# Editing a minibinder against an Acinetobacter beta-lactamase

The target is a beta-lactamase from Acinetobacter bereziniae.

Target sequence: MKNLILLLSFLPLMAYAEVNNLDLEKIQAKIHSNPVFKNTLDQCPADQKLSDGIKTTKTYFKKQQSCQNNIKSCYAKCLDKDGYACYFTALELQSANYKIDAEKLFQKGCEAGVPTACTNRASGIEFYAQQGLSIQQNQCITKAFKQTCDMNDPWGCTMYASKLISGIEPQIDYQKALKILNKSCQLAQDHPACIQSIELKQYILNTMKKK

Starting minibinder: MDKEEKEYYKEQGKLFRKAKKLAKEAYESGKITKEEYKELLKDIIYLAFVPSVYDIVKEEIEEL

Predicted starting complex, target first:
Amino acid sequence: MKNLILLLSFLPLMAYAEVNNLDLEKIQAKIHSNPVFKNTLDQCPADQKLSDGIKTTKTYFKKQQSCQNNIKSCYAKCLDKDGYACYFTALELQSANYKIDAEKLFQKGCEAGVPTACTNRASGIEFYAQQGLSIQQNQCITKAFKQTCDMNDPWGCTMYASKLISGIEPQIDYQKALKILNKSCQLAQDHPACIQSIELKQYILNTMKKK
Amino acid sequence: MDKEEKEYYKEQGKLFRKAKKLAKEAYESGKITKEEYKELLKDIIYLAFVPSVYDIVKEEIEEL
Repeated sequence: MKNLILLLSFLPLMAYAEVNNLDLEKIQAKIHSNPVFKNTLDQCPADQKLSDGIKTTKTYFKKQQSCQNNIKSCYAKCLDKDGYACYFTALELQSANYKIDAEKLFQKGCEAGVPTACTNRASGIEFYAQQGLSIQQNQCITKAFKQTCDMNDPWGCTMYASKLISGIEPQIDYQKALKILNKSCQLAQDHPACIQSIELKQYILNTMKKK
Repeated sequence: MDKEEKEYYKEQGKLFRKAKKLAKEAYESGKITKEEYKELLKDIIYLAFVPSVYDIVKEEIEEL
């Protein structure tokens, strides 16, 4: 008789650390007054010298948790050109609804070579465009998404494929977009980028069938 | 992928799905318009990296 063992897995939920909102309010005030950010939002996140300086998921979480435990120190490291310190501080500002200050730090993280910071900055350019994107802005963010996808950022791949099917070129290459969406899922099963890529693949396949 | 990486992605995917489900239910129940639903979906994609995406979307729906 084969017994099916019912595994009662209380898998430890990855708890994110809560950042003090007062500390974030002080940091965003410092960003507003710091002239180092004066032209930051005018910069394109494409054509940065990208590198993945974090080798393992354990190292990634340790750096993120360290940043969350002392967000003021993390911001200081960002000013000293630590790209992941910029990225993690930007995530906390974004979560606390300090949107513009988050975009400034995503751009600085991108300039320091963090691929996910470039993806987030490029996504923010599109998200906050109230009057649509200029041709130059569209070219910039599409190139940034391609470059971060080439660096194996799953969201870079999903967003690049989204730009490809949006009609940035006269002919839409649906097969290329499908391959790029498949890469997003191959990189990170169960990741939000793969979940979104599955939905986008279904849209593409349905669109191709109507023709 | 190691065990910690799989657990991280699974948790982020869970929060992403919960946020999308909340927005879809609000639209299907008539609490929000189609245009508001489309804007919430953009917010969810943009905020997919932050742990509080579900809470942010919940608050946005309640304010609409």

Every structure here is computed, and every binding outcome is a prediction drawn from a modelled interface, not a measurement.

## Trial 1: D43V + F49N

Is there any binding penalty from D43V + F49N?

Prediction: None, it's a bonus.

Binder Phe49, in the loop after the second helix, rests against the target's Asn120 and Trp155. Asn49 hydrogen-bonds to those same residues, so a small polar group may suit this spot better than a ring. On the second helix, Val43 keeps Asp43's contact with target Phe127 while removing a charge beside that aromatic side chain. Either edit could account for the gain, and both carry forward into the parent, the best design so far.

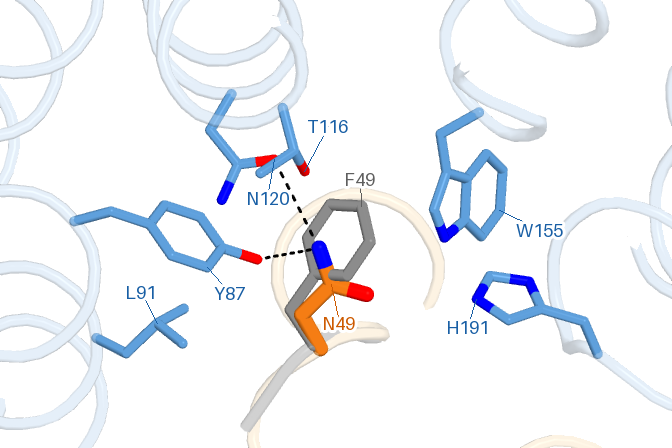
F49N near target Tyr87, Asn120 and Trp155, with the old side chain in gray, the new one in orange and target residues in blue. Each close-up shows one of several predicted models, with close polar atoms joined by dashes; the description keeps to bonds found in a majority of the models.

## Trial 2: E7H + Q12E

Does E7H + Q12E make this a weaker binder of the target?

Prediction: Yes, much weaker.

Both edits lie on the binder's first helix. Position 7 has no lasting target contact as Glu or His, and position 12 lies against target Pro192 as Gln or Glu. Yet the pose shifts: binder Glu5 gains hydrogen bonds to the backbone of target Lys58 and Thr59, while binder Met1 leaves target Ala188 and binder Tyr46 stops packing against target Gln94. A charge beside Pro192 may be unwelcome, but neither edit is isolated. The parent stays.

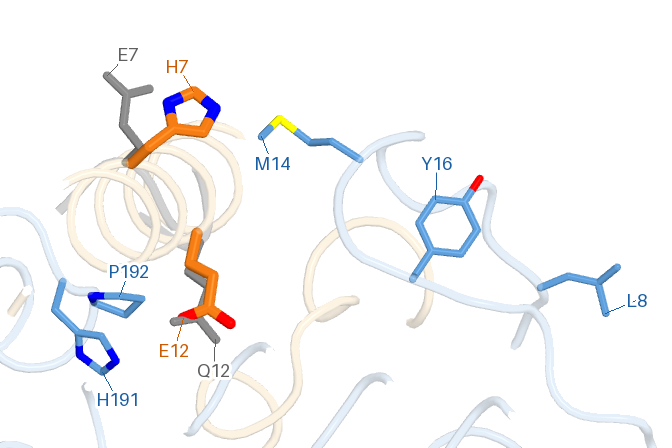
Q12E and E7H, with target residues including His191 and Pro192.

## Trial 3: G13Y

True or false: G13Y would cost the binder some of its binding.

Prediction: True, a great deal is lost.

Gly13, on the binder's first helix, only grazes the target's Asp190, Pro192 and Ile195. With Tyr there, the binder has no reliable modelled placement. A light contact from glycine need not mean spare room: the helix probably runs so close to the target that a large ring cannot fit. Gly13 is kept.

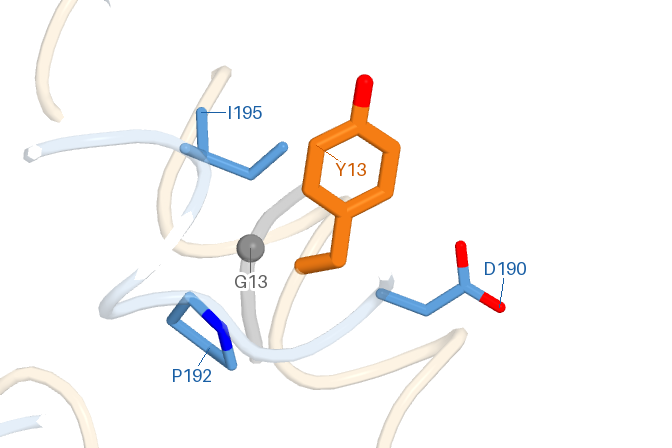
G13Y beside target Asp190, Pro192 and Ile195.

## Trial 4: K42Y + N49G

After K42Y + N49G, does the binder attach better than its parent?

Prediction: No, it attaches less well.

On the binder's second helix, Lys42 just brushes target Phe127, whereas Tyr42 lies against both Glu126 and Phe127. In the loop, Gly49 gives up the hydrogen bonds from Asn49 to target Asn120 and Trp155, and binder Met1 also loses target Ala188. The missing bonds and a floppier loop are plausible causes, though the edits are not tested apart. Neither is kept.

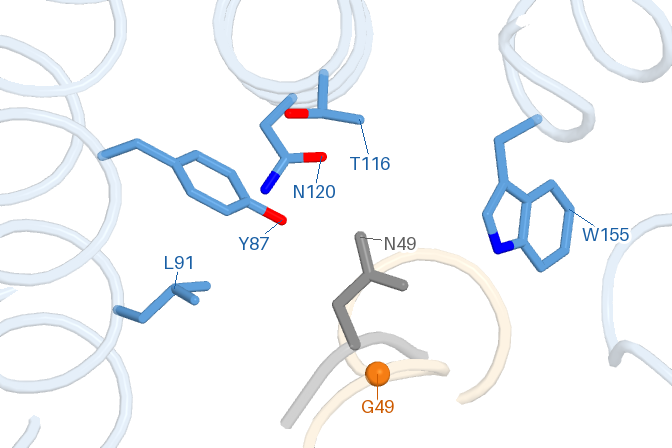
N49G, with target Tyr87, Asn120 and Trp155 among the residues shown.

## Trial 5: D2N + E5P

Does D2N + E5P carry a binding penalty?

Prediction: Yes, a heavy one.

In the parent, Asp2 near the binder's N-terminus skims target Thr57, and Glu5 in the first helix sits against it. The variant cannot be placed with confidence, so there are no new contacts to read. Proline lacks a backbone NH and can distort a helix, which makes it the likelier suspect, but D2N is not cleared. Both edits are dropped.

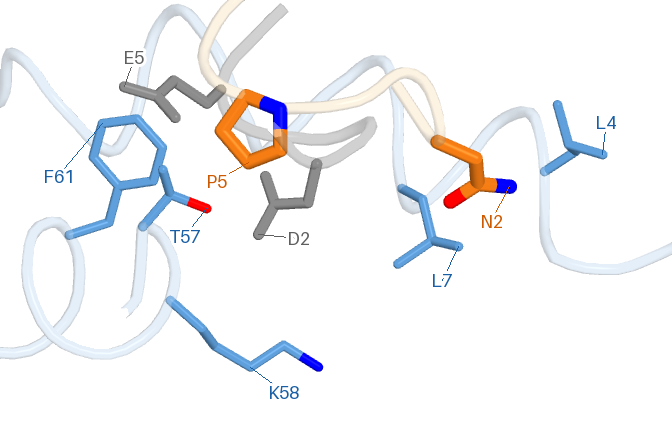
E5P and D2N laid onto the parent's pose, near target Thr57, Lys58 and Phe61.

## Trial 6: K42F + I45Q

Is the binder weaker with K42F + I45Q?

Prediction: No, binding is about the same.

Binder Phe42 reaches target Glu126 and Phe127, where Lys42 makes only slight contact with Phe127. A turn along the second helix, Ile45 lies against target Trp155 and Gln196; Gln45 keeps Trp155 but trades Gln196 for Met159. Both edits may be neutral, or extra aromatic packing may offset the loss of a hydrophobic side chain. The parent is unchanged.

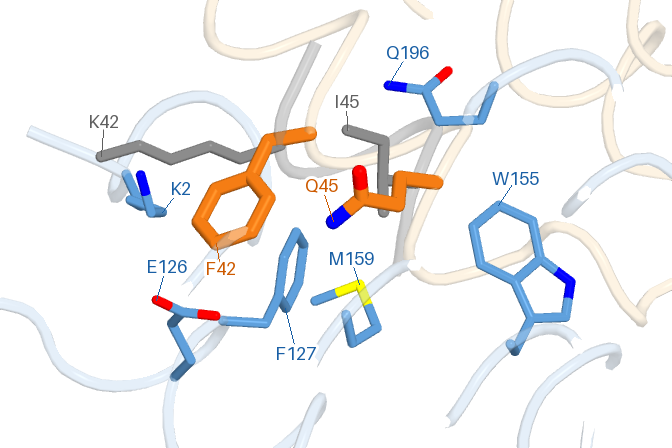
I45Q and K42F, with target Glu126, Phe127, Trp155, Met159 and Gln196.

## Trial 7: Y8F + K10N

True or false: Y8F + K10N would give up some binding.

Prediction: True, and the loss is large.

On the binder's first helix, Tyr8 meets target Phe61 and Lys10 meets target Asp190. The edits remove a hydroxyl from the former and a positive charge from the latter, and no dependable pose emerges. Lys plausibly suits its acidic neighbour, and the hydroxyl may matter too, but this trial cannot divide the blame. The parent stands.

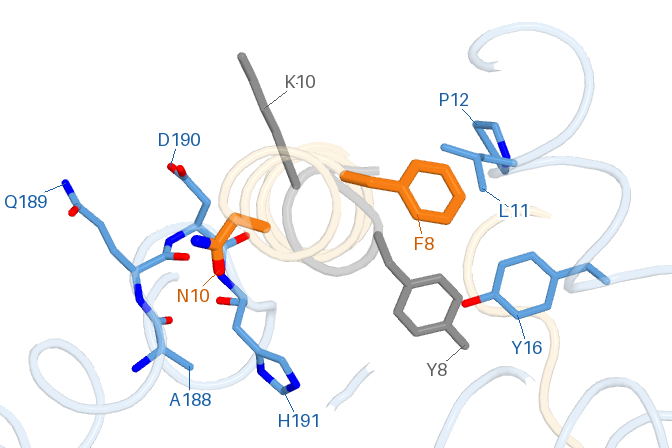
Y8F and K10N laid onto the parent's pose, with target residues including Ala188, Asp190 and His191.

## Trial 8: F16R + V50L

Does the binder hold the target better after F16R + V50L?

Prediction: No, far less well.

Phe16, on the binder's first helix, nestles among target Trp155, Pro192, Ile195 and Gln196. Binder Val50, in the loop, contacts target Gln94 and Ser95. With both replaced, the model finds no trustworthy arrangement. Arg brings a charge into a largely nonpolar patch, which seems more disruptive than lengthening Val to Leu, although this trial alone cannot show that. The variant is set aside.

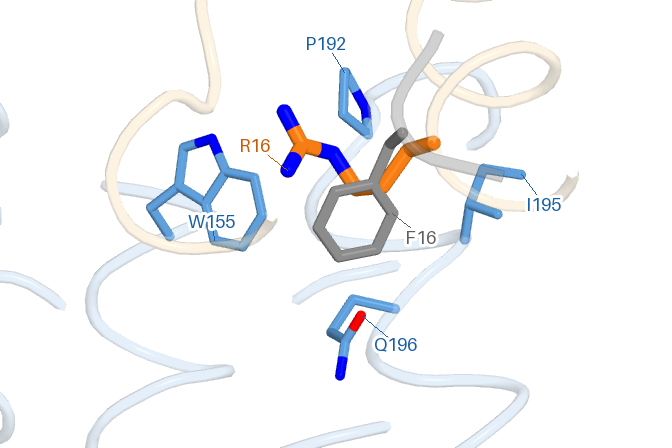
F16R among target Trp155, Pro192, Ile195 and Gln196.

## Trial 9: D2R + K42R

Any binding penalty from D2R + K42R?

Prediction: None, and no bonus either.

Binder position 2 swaps a glancing contact with target Thr57 for one with Lys58. Binder Arg42 engages target Phe127 more fully than Lys does, packing against it and hydrogen-bonding to its backbone. Meanwhile, binder Met1 loses target Ala188, and binder Asn49 loses its bond to target Asn120. The gains and losses may cancel, and the parent stays.

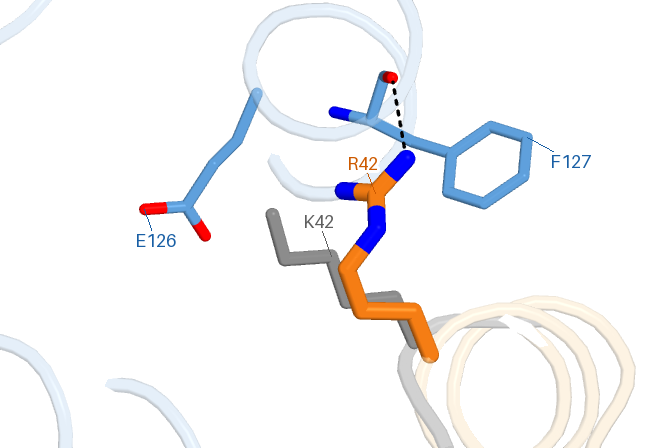
K42R beside target Glu126 and Phe127.

## Trial 10: D2E

Does D2E weaken the binder's hold on the target?

Prediction: No, it is essentially unchanged.

Binder Glu2 keeps the negative charge of Asp2 but loses its faint contact with target Thr57. Nearby, binder Glu5 picks up target Lys58, and binder Tyr8 gains a hydrogen bond to target Gln64. Together with the previous trial, this suggests that the side chain at position 2 contributes little. Asp2 remains.

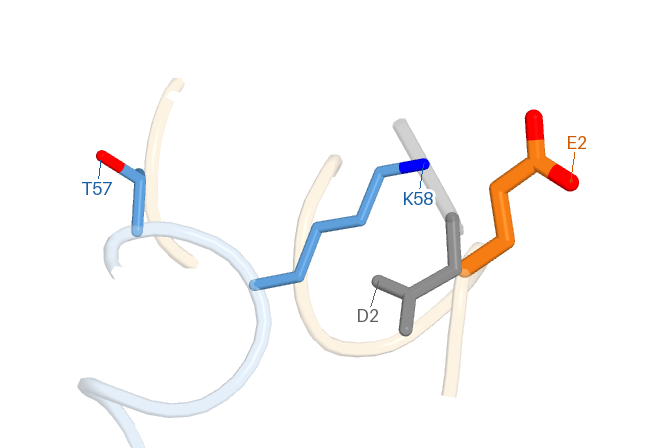
D2E near target Thr57 and Lys58.

## Trial 11: Y8L

True or false: Y8L would cost the binder part of its grip.

Prediction: True, much of the grip goes.

Binder Leu8 still touches target Phe61, as Tyr8 does, but the pose moves. Binder Leu47 loses target Gln94, and binder Val50 and Ser52 both lose target Ser95, although binder Asn49 gains packing against target Trp155. Tyr's ring and hydroxyl may help set the angle of the whole binder, a reading that also fits the result of Y8F + K10N. Tyr8 stays.

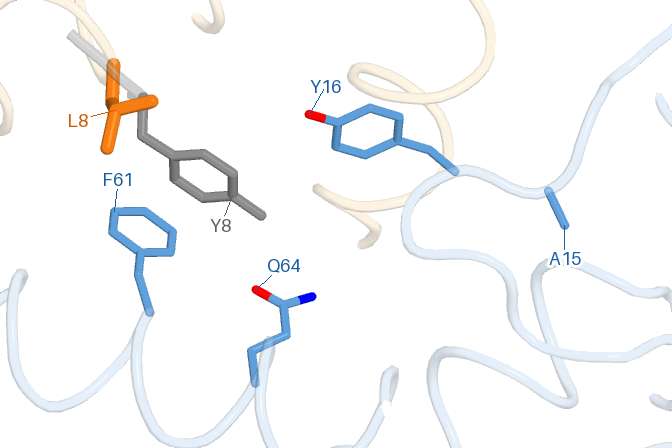
Y8L, with target residues including Phe61 and Gln64.

## Trial 12: V50L

With V50L, does the binder attach better than before?

Prediction: Yes, it attaches better.

Binder Leu50 keeps Val50's contacts with target Gln94 and Ser95 and also reaches Leu91. That added hydrophobic contact probably explains the gain, even though binder Tyr46 no longer packs against target Gln94. The result also points to F16R as the damaging edit in trial 8. V50L joins the parent.

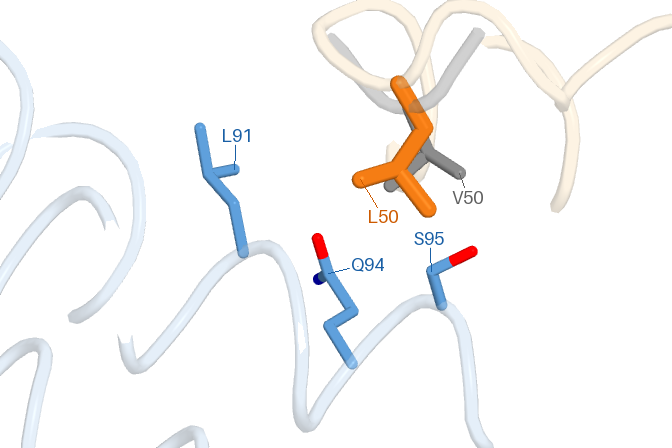
V50L against target Leu91, Gln94 and Ser95.

## Trial 13: E5L

Is there a binding penalty for E5L?

Prediction: Yes, a large one.

Binder Leu5 sits against target Thr57 just as Glu5 does, so removing the charge brings no new partner. Elsewhere, binder Lys42 loses target Phe127, and binder Glu60 meets target Leu8. These contacts do not explain so large a drop. The parent keeps Glu5.

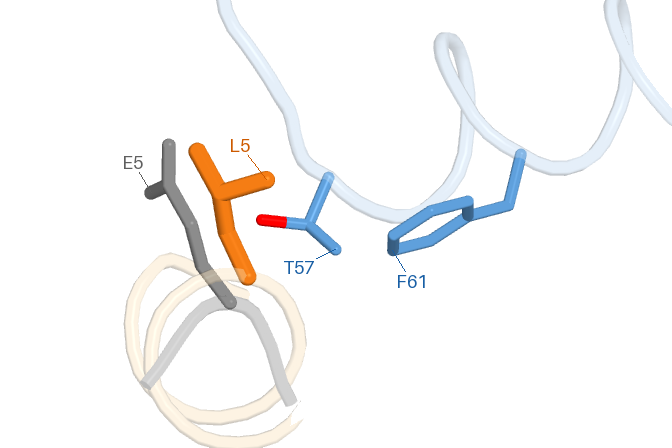
E5L near target Thr57 and Phe61.

## Trial 14: E5L + N49D

Does E5L + N49D make for a weaker binder?

Prediction: No, a stronger one.

In the current parent, binder Asn49 hydrogen-bonds to target Asn120. Asp49 keeps that bond and adds target Tyr87, whose hydroxyl is a good donor for a carboxylate. Binder Leu5 now lies against target Lys58 and Phe61, rather than Thr57 as Glu5 does.

This variant differs from the previous trial's only by N49D, so that edit makes the difference when Leu5 is present. Whether Leu5 helps or is merely tolerated is unknown, because N49D is not tried without it. Both edits carry forward.

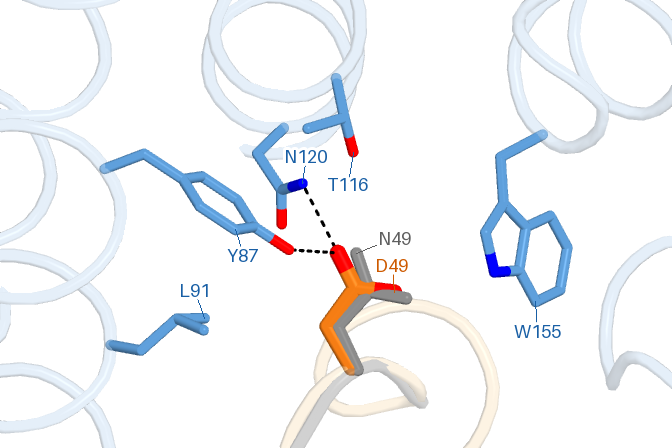
N49D, with target Tyr87, Asn120 and Trp155 among the residues shown.

## Trial 15: E4M + F16Y

True or false: E4M + F16Y would reduce binding to the target.

Prediction: True, it falls sharply.

Binder Met4 keeps Glu4's contact with target Phe61 but cannot form its salt bridge to target Lys62. Binder Tyr16 keeps all of Phe16's neighbours and adds a hydrogen bond to target Gln196. Elsewhere, binder Tyr9 leaves target Thr57, and binder Ser52 loses its bond to target Ser95. The missing salt bridge, a hydroxyl crowding a nonpolar patch, or both could be responsible. Neither edit is kept.

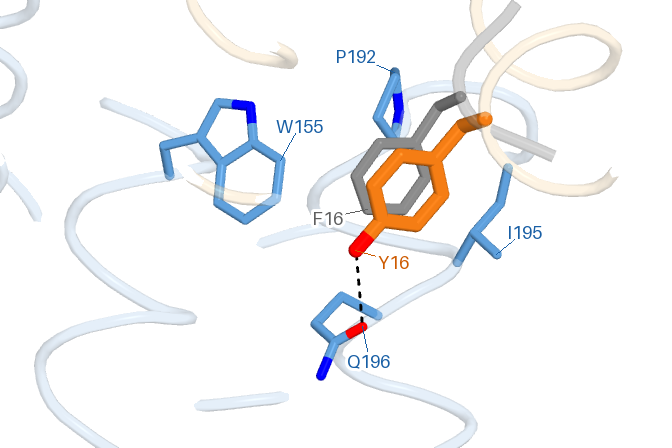
F16Y among target Trp155, Pro192, Ile195 and Gln196.

## The final design

The best design comes from trial 14 and differs from the start by E5L + D43V + F49D + V50L. It is predicted to bind far better than the starting minibinder, with a confidently modelled interface.

Final sequence: MDKELKEYYKEQGKLFRKAKKLAKEAYESGKITKEEYKELLKVIIYLADLPSVYDIVKEEIEEL

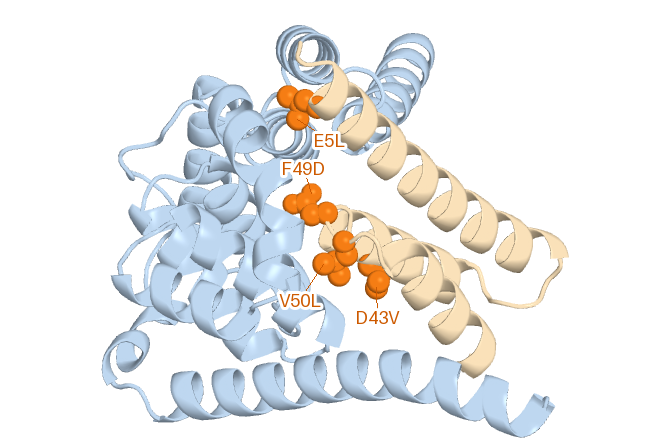
The final complex, with the target in pale blue, the binder in pale orange and the side chains that differ from the start as orange spheres.

## What this target wants from a binder

The predictions favor a small hydrogen-bonding side chain at binder position 49, particularly Asp facing target Tyr87 and Asn120, and Leu at position 50 to reach target Leu91. Every improvement includes an edit to this loop.

On the first helix, they favor keeping Tyr8 against target Phe61 and Gln64, Gly13 where space looks tight, and Phe16 in the patch around target Trp155, Pro192 and Ile195. Binder Glu4, Lys10 and Gln12 are worth retaining, though each is changed only alongside another edit. Binder Lys20, paired with target Gln196 and Glu199, and binder Tyr46, hydrogen-bonded to target Gln94 and Glu103, also support the modelled interface but are never varied.

On the second helix, Val43 and Ile45 supply nonpolar contact with target Phe127 and Trp155 respectively, though neither is shown to be essential. Binder positions 2 and 42 appear tolerant, and extra contacts from position 42 come with no predicted gain.

The predictions argue against bulk at binder position 13, Arg at 16, Leu at 8, and Leu at 5 without Asp49. Less certainly, they disfavor proline in the first helix and glycine at position 49.